Designing a minibinder against a bacterial redox-active protein

The target is a bacterial redox-active protein, with the sequence: MSDRQGVRGHGPIRSKALLLYAGERTPHRSCGIALAESFDRPSAAYQSLRRGGITGHGQCGAIVAGQLLLGEFLGDPDPTGTVTAPLRAAMNRYLERVESELDRGPSPTLICNDMVAPHGEFMGGDRHRFCTAVVGQVAQLVDELLREHGVEHVATPVTLADGSVEDHGS

The starting binder has 85 residues: GLSYAEKARLKMESMFDELASAMRANGLDDLAAEFKSKLDDLLALVEKNAGDDYAVFETFMAFKTLHYQMTSRMKKEIERQRRRQ

This is the structural model for those sequences.
């Protein structure tokens, strides 16, 4: 009997992403936006990743956001530079771990509509829980890969809707 | 069958009714009225955007945050009342 495959571990960055995506104690952030904000990055470019490229026909926005974050932190800041060795290694590992560890459920693809379809109504709790888990898994995976290449992030505090501050257990 | 907008309205109204009833049971009628006013604003957005399921979803998520905020305010008022007794 094997354990369920997926990103394991529970760190402050994952906790922050879950908080932002859940949309209960904070205003809701869509999947890619929750990822960007978890790493303290501007999220405006991530707007188009909502609901699989707005249309549901694009790839899961959390998964795409993870790629963008790896590129931002590990890529060459010079736009005419070469692919850095860390980025090449991290992207290879990312794609492998997404394929082997991320729980896409029964979906045959990573397209948003395919991934969410088994979980009922888009507004339903099952779909929300599934996407919350995906967001958390990607956040943890990106954080681990960045740490493997010497890039560490602190989960900066979030002001909650009640005015209190969540510091993610640090 | 019910549209996404109709489902969202019913769920928001159900969650509102439960929390507002608790507020009134604790003498917090002004807070319940404030919550109702904010609910009505969000319900108006649900109605305005009824054909756009994603816009309705985003409004429902805003309601969840409002509900959390109102729950916290109710708890704070109940604790304040308890300390005065």
């Amino acid at each position: 009997m094997s354990d369920r495959q997926g990103v394991r571990g529970h760190g402050p960055i994952r906790s922050k992403a879950l908080l932002l995506y859940a949309g209960e104690r904070t205003p809701h952030r869509s999947c890619g936006i929750a990822l960007a904000e978890s790493f303290d990055r501007p999220s405006a470019a991530y707007q188009s990743l909502r609901r699989g490229g707005i249309t549901g026909h694009g790839q899961c926005g959390a998964i795409v956001a993870g790629q963008l974050l790896l590129g931002e932190f590990l890529g060459d800041p010079d736009p005419t530079g070469t692919v850095t060795a860390p980025l090449r290694a991290a992207m290879n590992r990312y794609l492998e771990r997404v394929e082997s560890e991320l729980d896409r459920g029964p979906s045959p693809t990573l397209i948003c509509n395919d991934m969410v379809a088994p979980h009922g109504e888009f507004m339903g709790g099952d779909r929300h829980r599934f996407c919350t888990a995906v967001v958390g898994q990607v956040a943890q995976l990106v954080d681990e890969l960045l740490r493997e290449h010497g890039v560490e992030h602190v989960a900066t505090p979030v002001t909650l809707a009640d005015g209190s501050v969540e510091d993610h257990g640090s | 069958g019910l549209s996404y907008a109709e489902k969202a309205r019913l769920k928001m109204e159900s969650m509102f009714d439960e929390l507002a009833s608790a507020m009134r049971a604790n003498g917090l009628d002004d807070l319940a009225a404030e919550f109702k006013s904010k609910l009505d604003d969000l319900l108006a957005l649900v109605e305005k955007n009824a054909g756009d399921d994603y816009a309705v979803f985003e409004t429902f998520m805003a309601f969840k945050t409002l509900h959390y905020q109102m729950t916290s305010r109710m708890k704070k008022e109940i604790e304040r009342q308890r300390r005065r007794q």

Every structure and every outcome described here is computed, not measured.

The first variant, Tyr4→Lys/Glu58→Gln, ranks lower than the starting sequence. In the starting complex, binder Tyr4 rests against target Glu121, and binder Glu58 forms a salt bridge with target Arg50. The variant cannot be placed reliably on the target, so its contacts are unknown. Losing either the aromatic ring or the negative charge could be responsible.

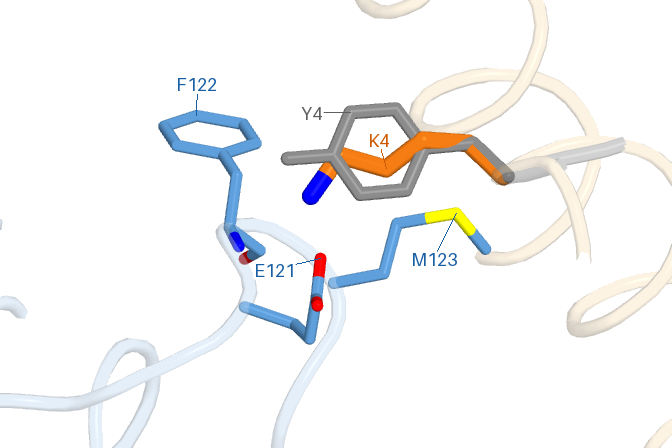
Tyr4→Lys is overlaid on the parent's pose near Glu121, Phe122 and Met123, with the old side chain gray, the new one orange and target residues blue. Only one of the repeated predictions is pictured each time, with dashes for its possible hydrogen bonds; the text counts only contacts that most of the models share.

With Phe57→Gln/Tyr68→Trp, computed binding is about unchanged. Binder Gln57 still touches target Phe122 but gives up Met123. Trp68 covers the same target residues as the tyrosine (Glu24, Arg25, Ala161 and Asp162) and adds Leu160, but loses the hydrogen bond to Asp162. Elsewhere, binder Lys76 pairs with Asp162, while binder Tyr4 and Lys7 leave target Glu121. Gains and losses may cancel, and the parent sequence is kept.

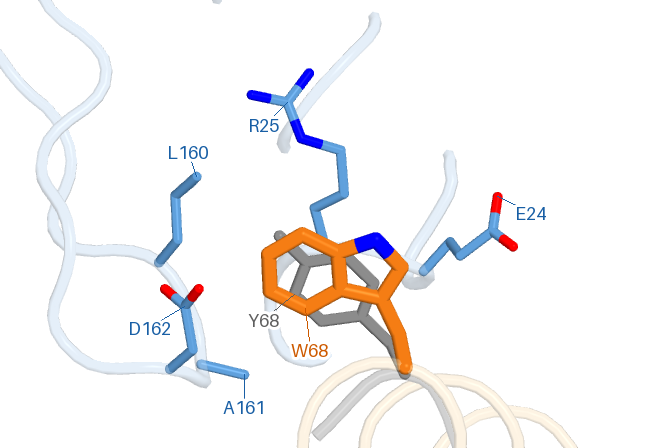
Tyr68→Trp is shown with target Glu24, Arg25, Leu160, Ala161 and Asp162.

Glu58→Gln/Met61→His comes out far behind in the prediction. The parent's Met61 lies against target Gly23, His28 and His128, where a flexible, nonpolar chain may fit better than a rigid, polar ring. Gln58 also lacks the charge that pairs with target Arg50. No dependable binding mode emerges, and the two effects cannot be separated.

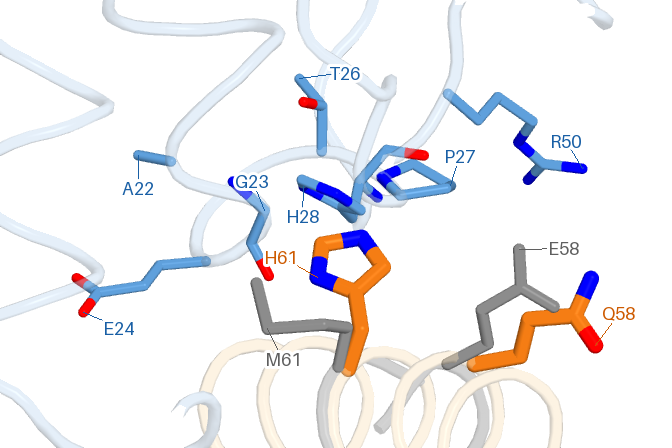
Glu58→Gln/Met61→His is overlaid on the parent's pose near target Gly23, His28 and Arg50.

Tyr68→Ser is predicted to destabilize the complex severely, leaving the binder's position uncertain. The tyrosine spans two target loops, one bearing Glu24 and Arg25, the other Ala161 and Asp162. Serine retains a hydroxyl but has little reach. Since tryptophan was accommodated in an earlier pair, a large ring probably matters more here than the hydroxyl.

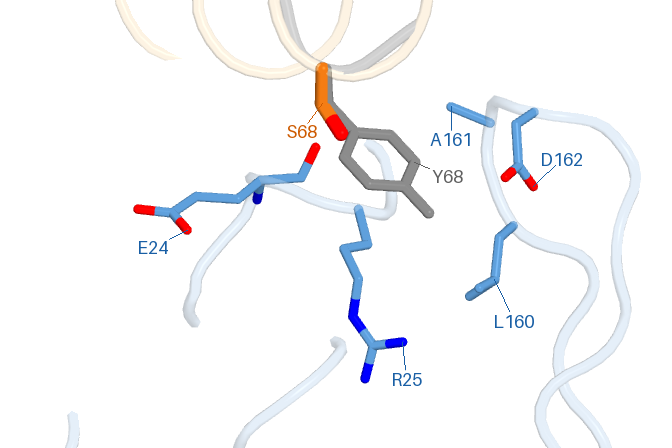
Tyr68→Ser is overlaid on the parent's pose beside target Glu24, Arg25, Ala161 and Asp162.

For Phe57→Met/Lys64→Ala, computed binding goes down sharply. Binder Phe57 had been seated against target Phe122 and Met123, while Lys64 only grazed Ala22, Gly23, Glu24 and His128. The variant has no well-defined placement. Because a nonaromatic residue at 57 was tolerated alongside Trp68, the missing ring is not a sufficient explanation, and shortening residue 64 may contribute.

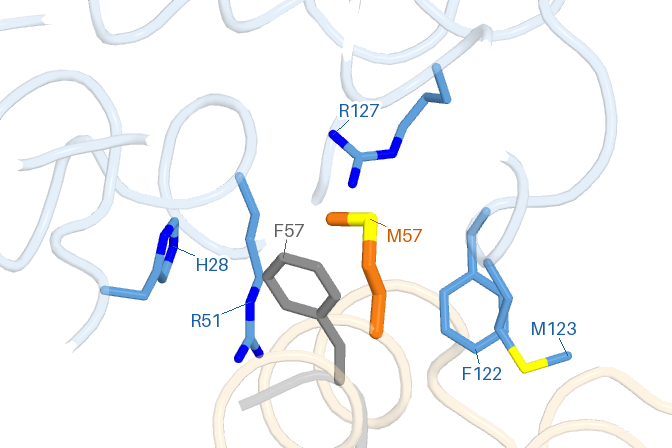
Phe57→Met is shown with target His28, Phe122, Met123 and Arg127.

The variant Ala8→Val/Met61→His is inferior by the score. Binder Ala8, in the first helix, touches target Met123, and a branched valine might crowd that contact. Histidine again replaces the methionine beside target His28 and His128. Its presence in both pairs casts suspicion on it, but the predicted arrangement is too uncertain to assign a cause.

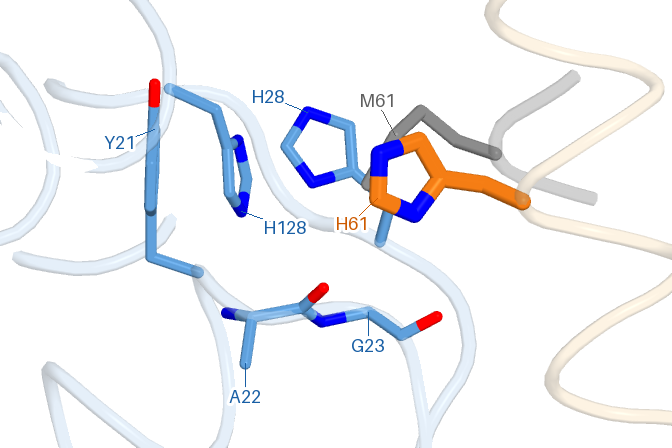
Met61→His is shown with target Tyr21, Ala22, Gly23, His28 and His128.

Lys7→Leu/Glu58→Asp ranks about level with the parent sequence, which is retained. Binder Leu7 loses the lysine's salt bridge to target Glu121 and finds no lasting partner. Asp58, although shorter than glutamate, still pairs with target Arg50. This suggests that the charge at 7 is dispensable and that either acid can serve at 58.

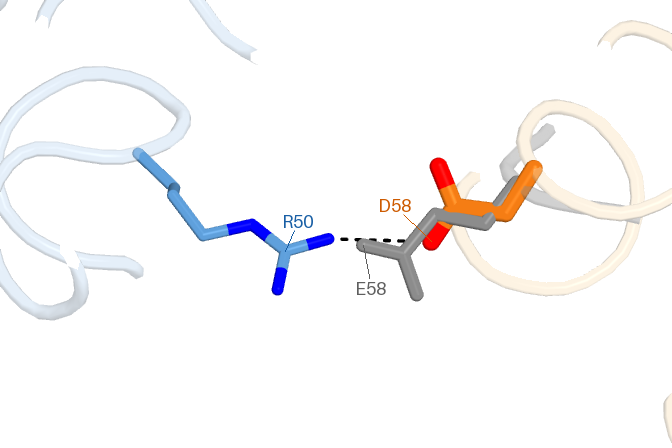
Glu58→Asp is shown with target Arg50.

Lys64→Arg is predicted to stabilize the complex. Where the lysine, in the binder's third helix, merely brushed the target, arginine forms a salt bridge with Glu24 and hydrogen bonds to His128 and the backbone of Ala22. The charge is the same, so the gain probably comes from the longer reach and multiple hydrogen-bond donors of the guanidinium group. This variant becomes the parent sequence.

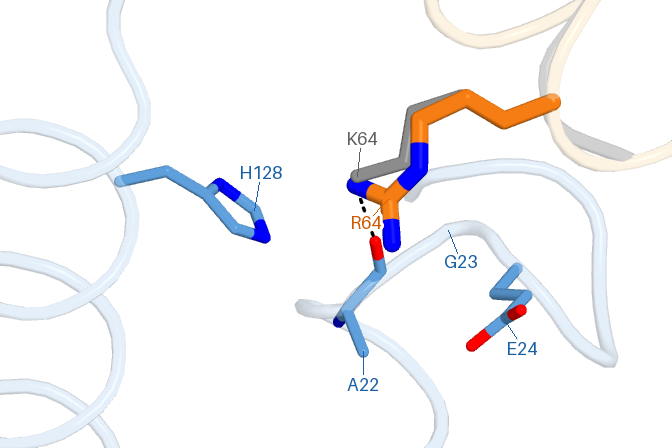
Lys64→Arg is shown with target Ala22, Gly23, Glu24 and His128.

Computed binding goes down with Thr65→Tyr. The binder's threonine hydrogen-bonds to the backbone of target Gly23 and Thr26. Tyrosine touches Arg25, Thr26, Pro27 and Ala161 but forms neither bond. Its neighbors also change: binder Met61 leaves Gly23, and Arg64 and Tyr68 lose their hydrogen bonds to Ala22 and Asp162, respectively. The bulky ring appears to disturb a close fit against the target loop.

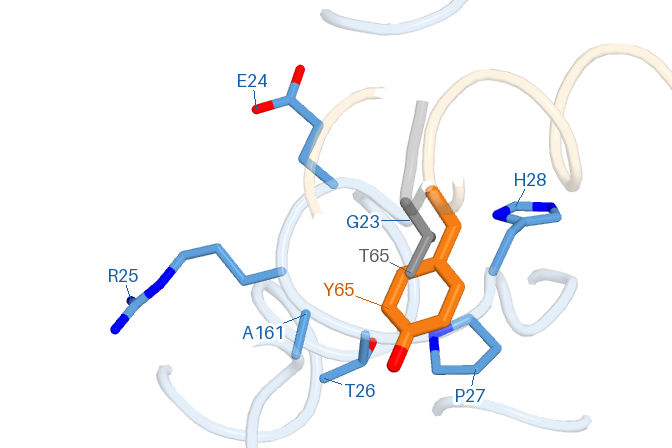
Thr65→Tyr is shown with the target loop from Gly23 to His28 and with Ala161.

Glu58→Leu/Met61→Leu ranks far lower, and the prediction settles on no clear docking position. Leucine at binder position 58 cannot form the salt bridge to target Arg50. At 61 it preserves nonpolar character but presents a branched shape to target Gly23 and His28. Either substitution could account for the drop.

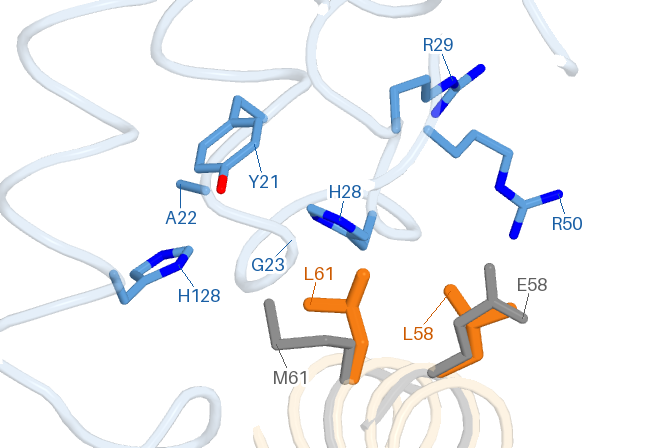
Glu58→Leu/Met61→Leu is overlaid on the parent's pose near target Gly23, His28 and Arg50.

Met61→Leu/Arg64→Lys comes out behind in the prediction. Binder Leu61 keeps contact with target His28 and exchanges Gly23 for His128. Lys64 only skims Gly23 and Glu24, surrendering the arginine's salt bridge and hydrogen bonds, and binder Tyr68 also loses contact with Glu24. Undoing the earlier gain at 64 could be enough to explain the result, so the effect of leucine remains unclear.

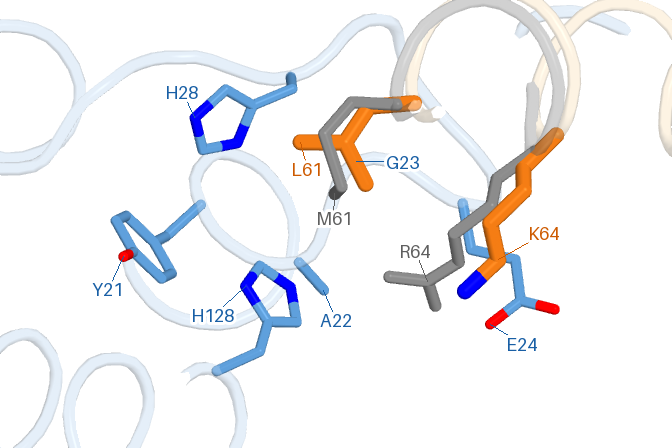
Met61→Leu/Arg64→Lys is shown with target Ala22, Gly23, Glu24, His28 and His128.

Phe57→Thr/Glu58→Asp is markedly inferior by the score and cannot be positioned with confidence. In the current parent, binder Phe57 touches target His28, Phe122 and Met123, a surface that a short, branched threonine is unlikely to cover. Asp58 preserved the bridge to target Arg50 in an earlier variant, making threonine the likelier cause.

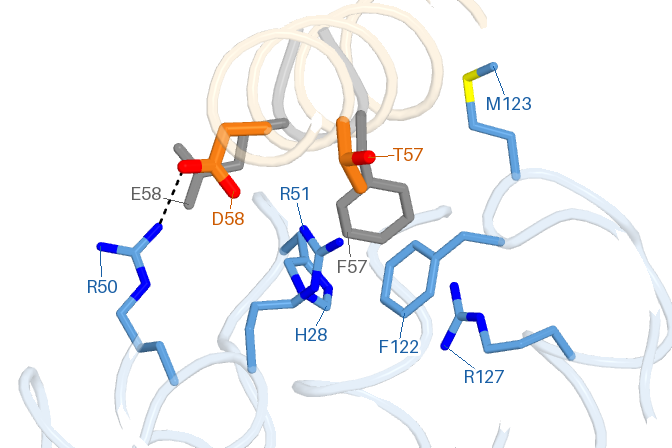
Phe57→Thr/Glu58→Asp is shown with target His28, Arg50, Phe122 and Met123.

With Tyr4→Trp/Phe57→Tyr, computed binding goes up. Binder Trp4 maintains contact with target Glu121 and Met123, extends to Gly124, and hydrogen-bonds to Glu121 where the tyrosine had bonded to the Phe122 backbone. Tyr57 keeps the phenylalanine's contacts, reaches target Arg127 and adds a hydrogen bond to His128. Both rings offer more surface and a polar group, so either may help. Both are carried into the new parent sequence.

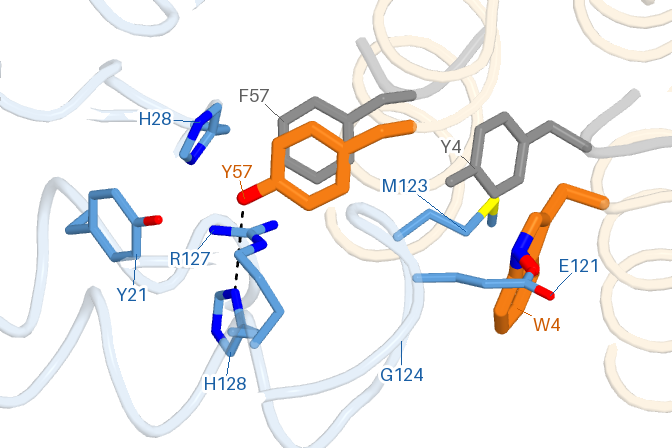
Tyr4→Trp/Phe57→Tyr is shown with target His28, Glu121, Met123, Gly124, Arg127 and His128.

Lys7→Gln/Tyr54→Asp ranks far higher. Binder Lys7 had been making only marginal contact with target Glu121, whereas Gln7 lies against it and forms a hydrogen bond. Asp54 trades the tyrosine's hydrogen bond to target Arg50, and its contacts with Arg51 and Phe122, for a salt bridge to Arg51. An acid plausibly suits these adjacent arginines, though neither substitution is tested alone. The interface also shifts: binder Trp4 gains Phe122, Lys11 takes up Met123 as Val56 and Tyr57 release it, and Met61 leaves Gly23. This variant becomes the parent sequence.

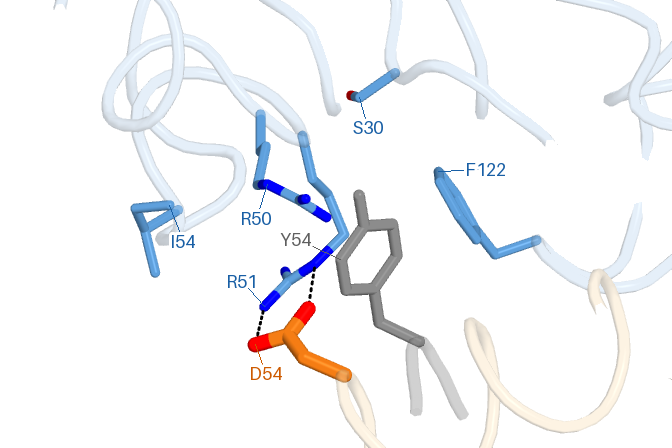
Tyr54→Asp is shown with target Ser30, Arg50, Arg51, Ile54 and Phe122.

Lys11→Gln/Tyr57→His is predicted to destabilize the complex. Binder Lys11 had rested on target Met123, presumably through the nonpolar part of its chain, and glutamine makes no stable contact. In this parent, Tyr57 touches target Phe122 and hydrogen-bonds to Arg127. The shorter histidine touches Phe122 and Met123 but lacks that bond. Both losses may count.

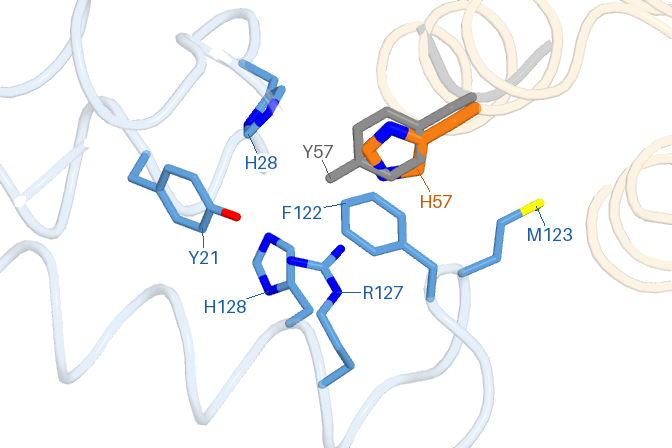
Tyr57→His is shown with target His28, Phe122, Met123, Arg127 and His128.

Tyr57→Leu on its own sends computed binding steeply down. Leucine touches target Phe122 and Met123 but cannot hydrogen-bond to Arg127, and binder Lys11 loses its contact with Met123. Nonpolar contact alone therefore seems insufficient in this parent, where tyrosine supplies both a ring and a far-reaching hydroxyl.

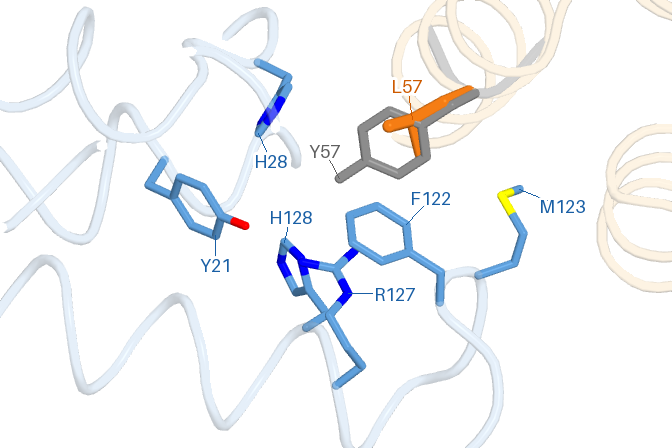
Tyr57→Leu is shown with target His28, Phe122, Met123, Arg127 and His128.

Asp54→Glu/Phe60→Tyr ranks lower. Binder Glu54 preserves the salt bridge to target Arg51, and Tyr60 stays against Met123 as the phenylalanine did. Elsewhere, binder Lys11 loses Met123, while Lys76 gains a hydrogen bond to the backbone of target Asp162. These contacts do not clearly explain the decline.

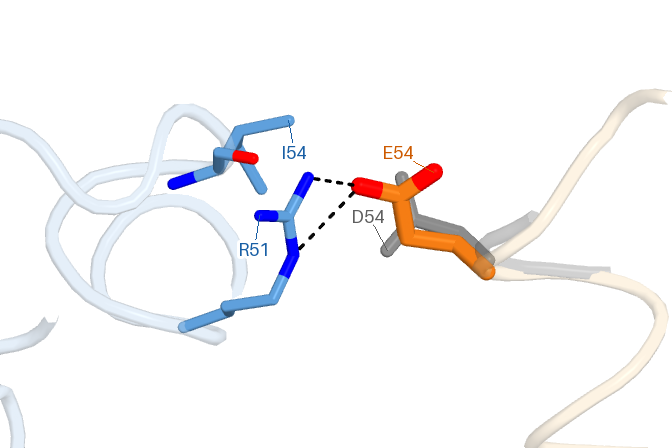
Asp54→Glu is shown with target Arg51 and Ile54.

Trp4→Arg/Lys11→Arg falls far behind in the prediction. Binder Arg4 forms a salt bridge with target Glu121 but abandons the tryptophan's contacts with Phe122 and Met123, and Arg11 does not hold Met123 either. Binder Asp54, Tyr57 and Met61 pick up some contact, yet the first helix no longer covers this nonpolar patch. An exposed ion pair is probably poor compensation.

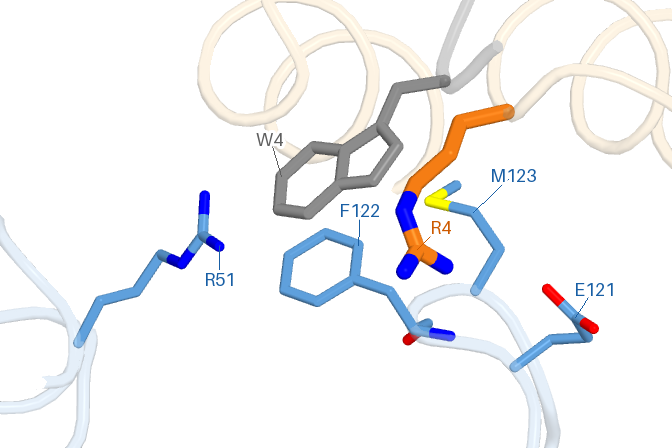
Trp4→Arg is shown with target Arg51, Glu121, Phe122 and Met123.

The best design overall carries Tyr4→Trp/Lys7→Gln/Tyr54→Asp/Phe57→Tyr/Lys64→Arg. It ranks far higher than the starting binder, and its interface is predicted with confidence.

Its sequence is: GLSWAEQARLKMESMFDELASAMRANGLDDLAAEFKSKLDDLLALVEKNAGDDDAVYETFMAFRTLHYQMTSRMKKEIERQRRRQ

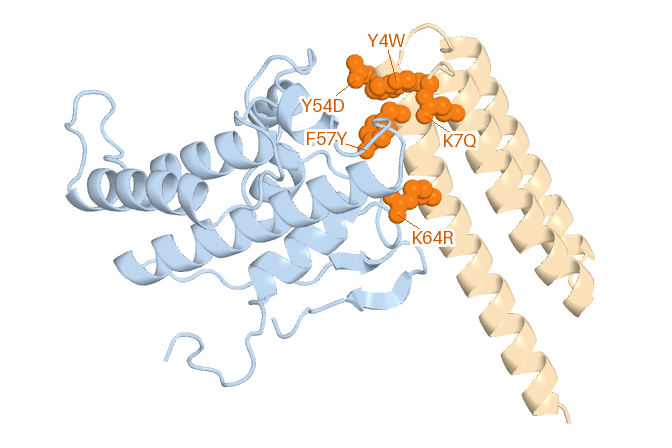
The final complex is shown with the target pale blue, the binder pale orange and the side chains that differ from the start as orange spheres.

The predictions favor a binder that covers the target's nonpolar Phe122 and Met123 and places polar partners around them. Binder Trp4, Lys11, Tyr57 and Phe60 provide the cover, with the Tyr57 hydroxyl reaching target Arg127 and Gln7 bonding to Glu121. Acids at binder positions 54 and 58 complement target Arg51 and Arg50, respectively. Aspartate is the preferred choice at 54, while either acid appears workable at 58.

Farther along the third helix, the predictions favor methionine at 61 against target His28, arginine at 64 to bond with Ala22 and His128, and a small hydroxyl-bearing threonine at 65 for the backbone of Gly23 and Thr26. Position 68 calls for a large aromatic residue between target Glu24 and Asp162. Binder Gln69 and Ser72 hydrogen-bond to target Ala161 and Asp162, although neither is varied here.

Single substitutions argue most directly against leucine at 57, a bulky ring at 65, a small side chain at 68 and lysine in place of arginine at 64. Paired substitutions suggest, less firmly, avoiding a positive charge at 4, a neutral residue at 58 and the replacement of Lys11 or Met61.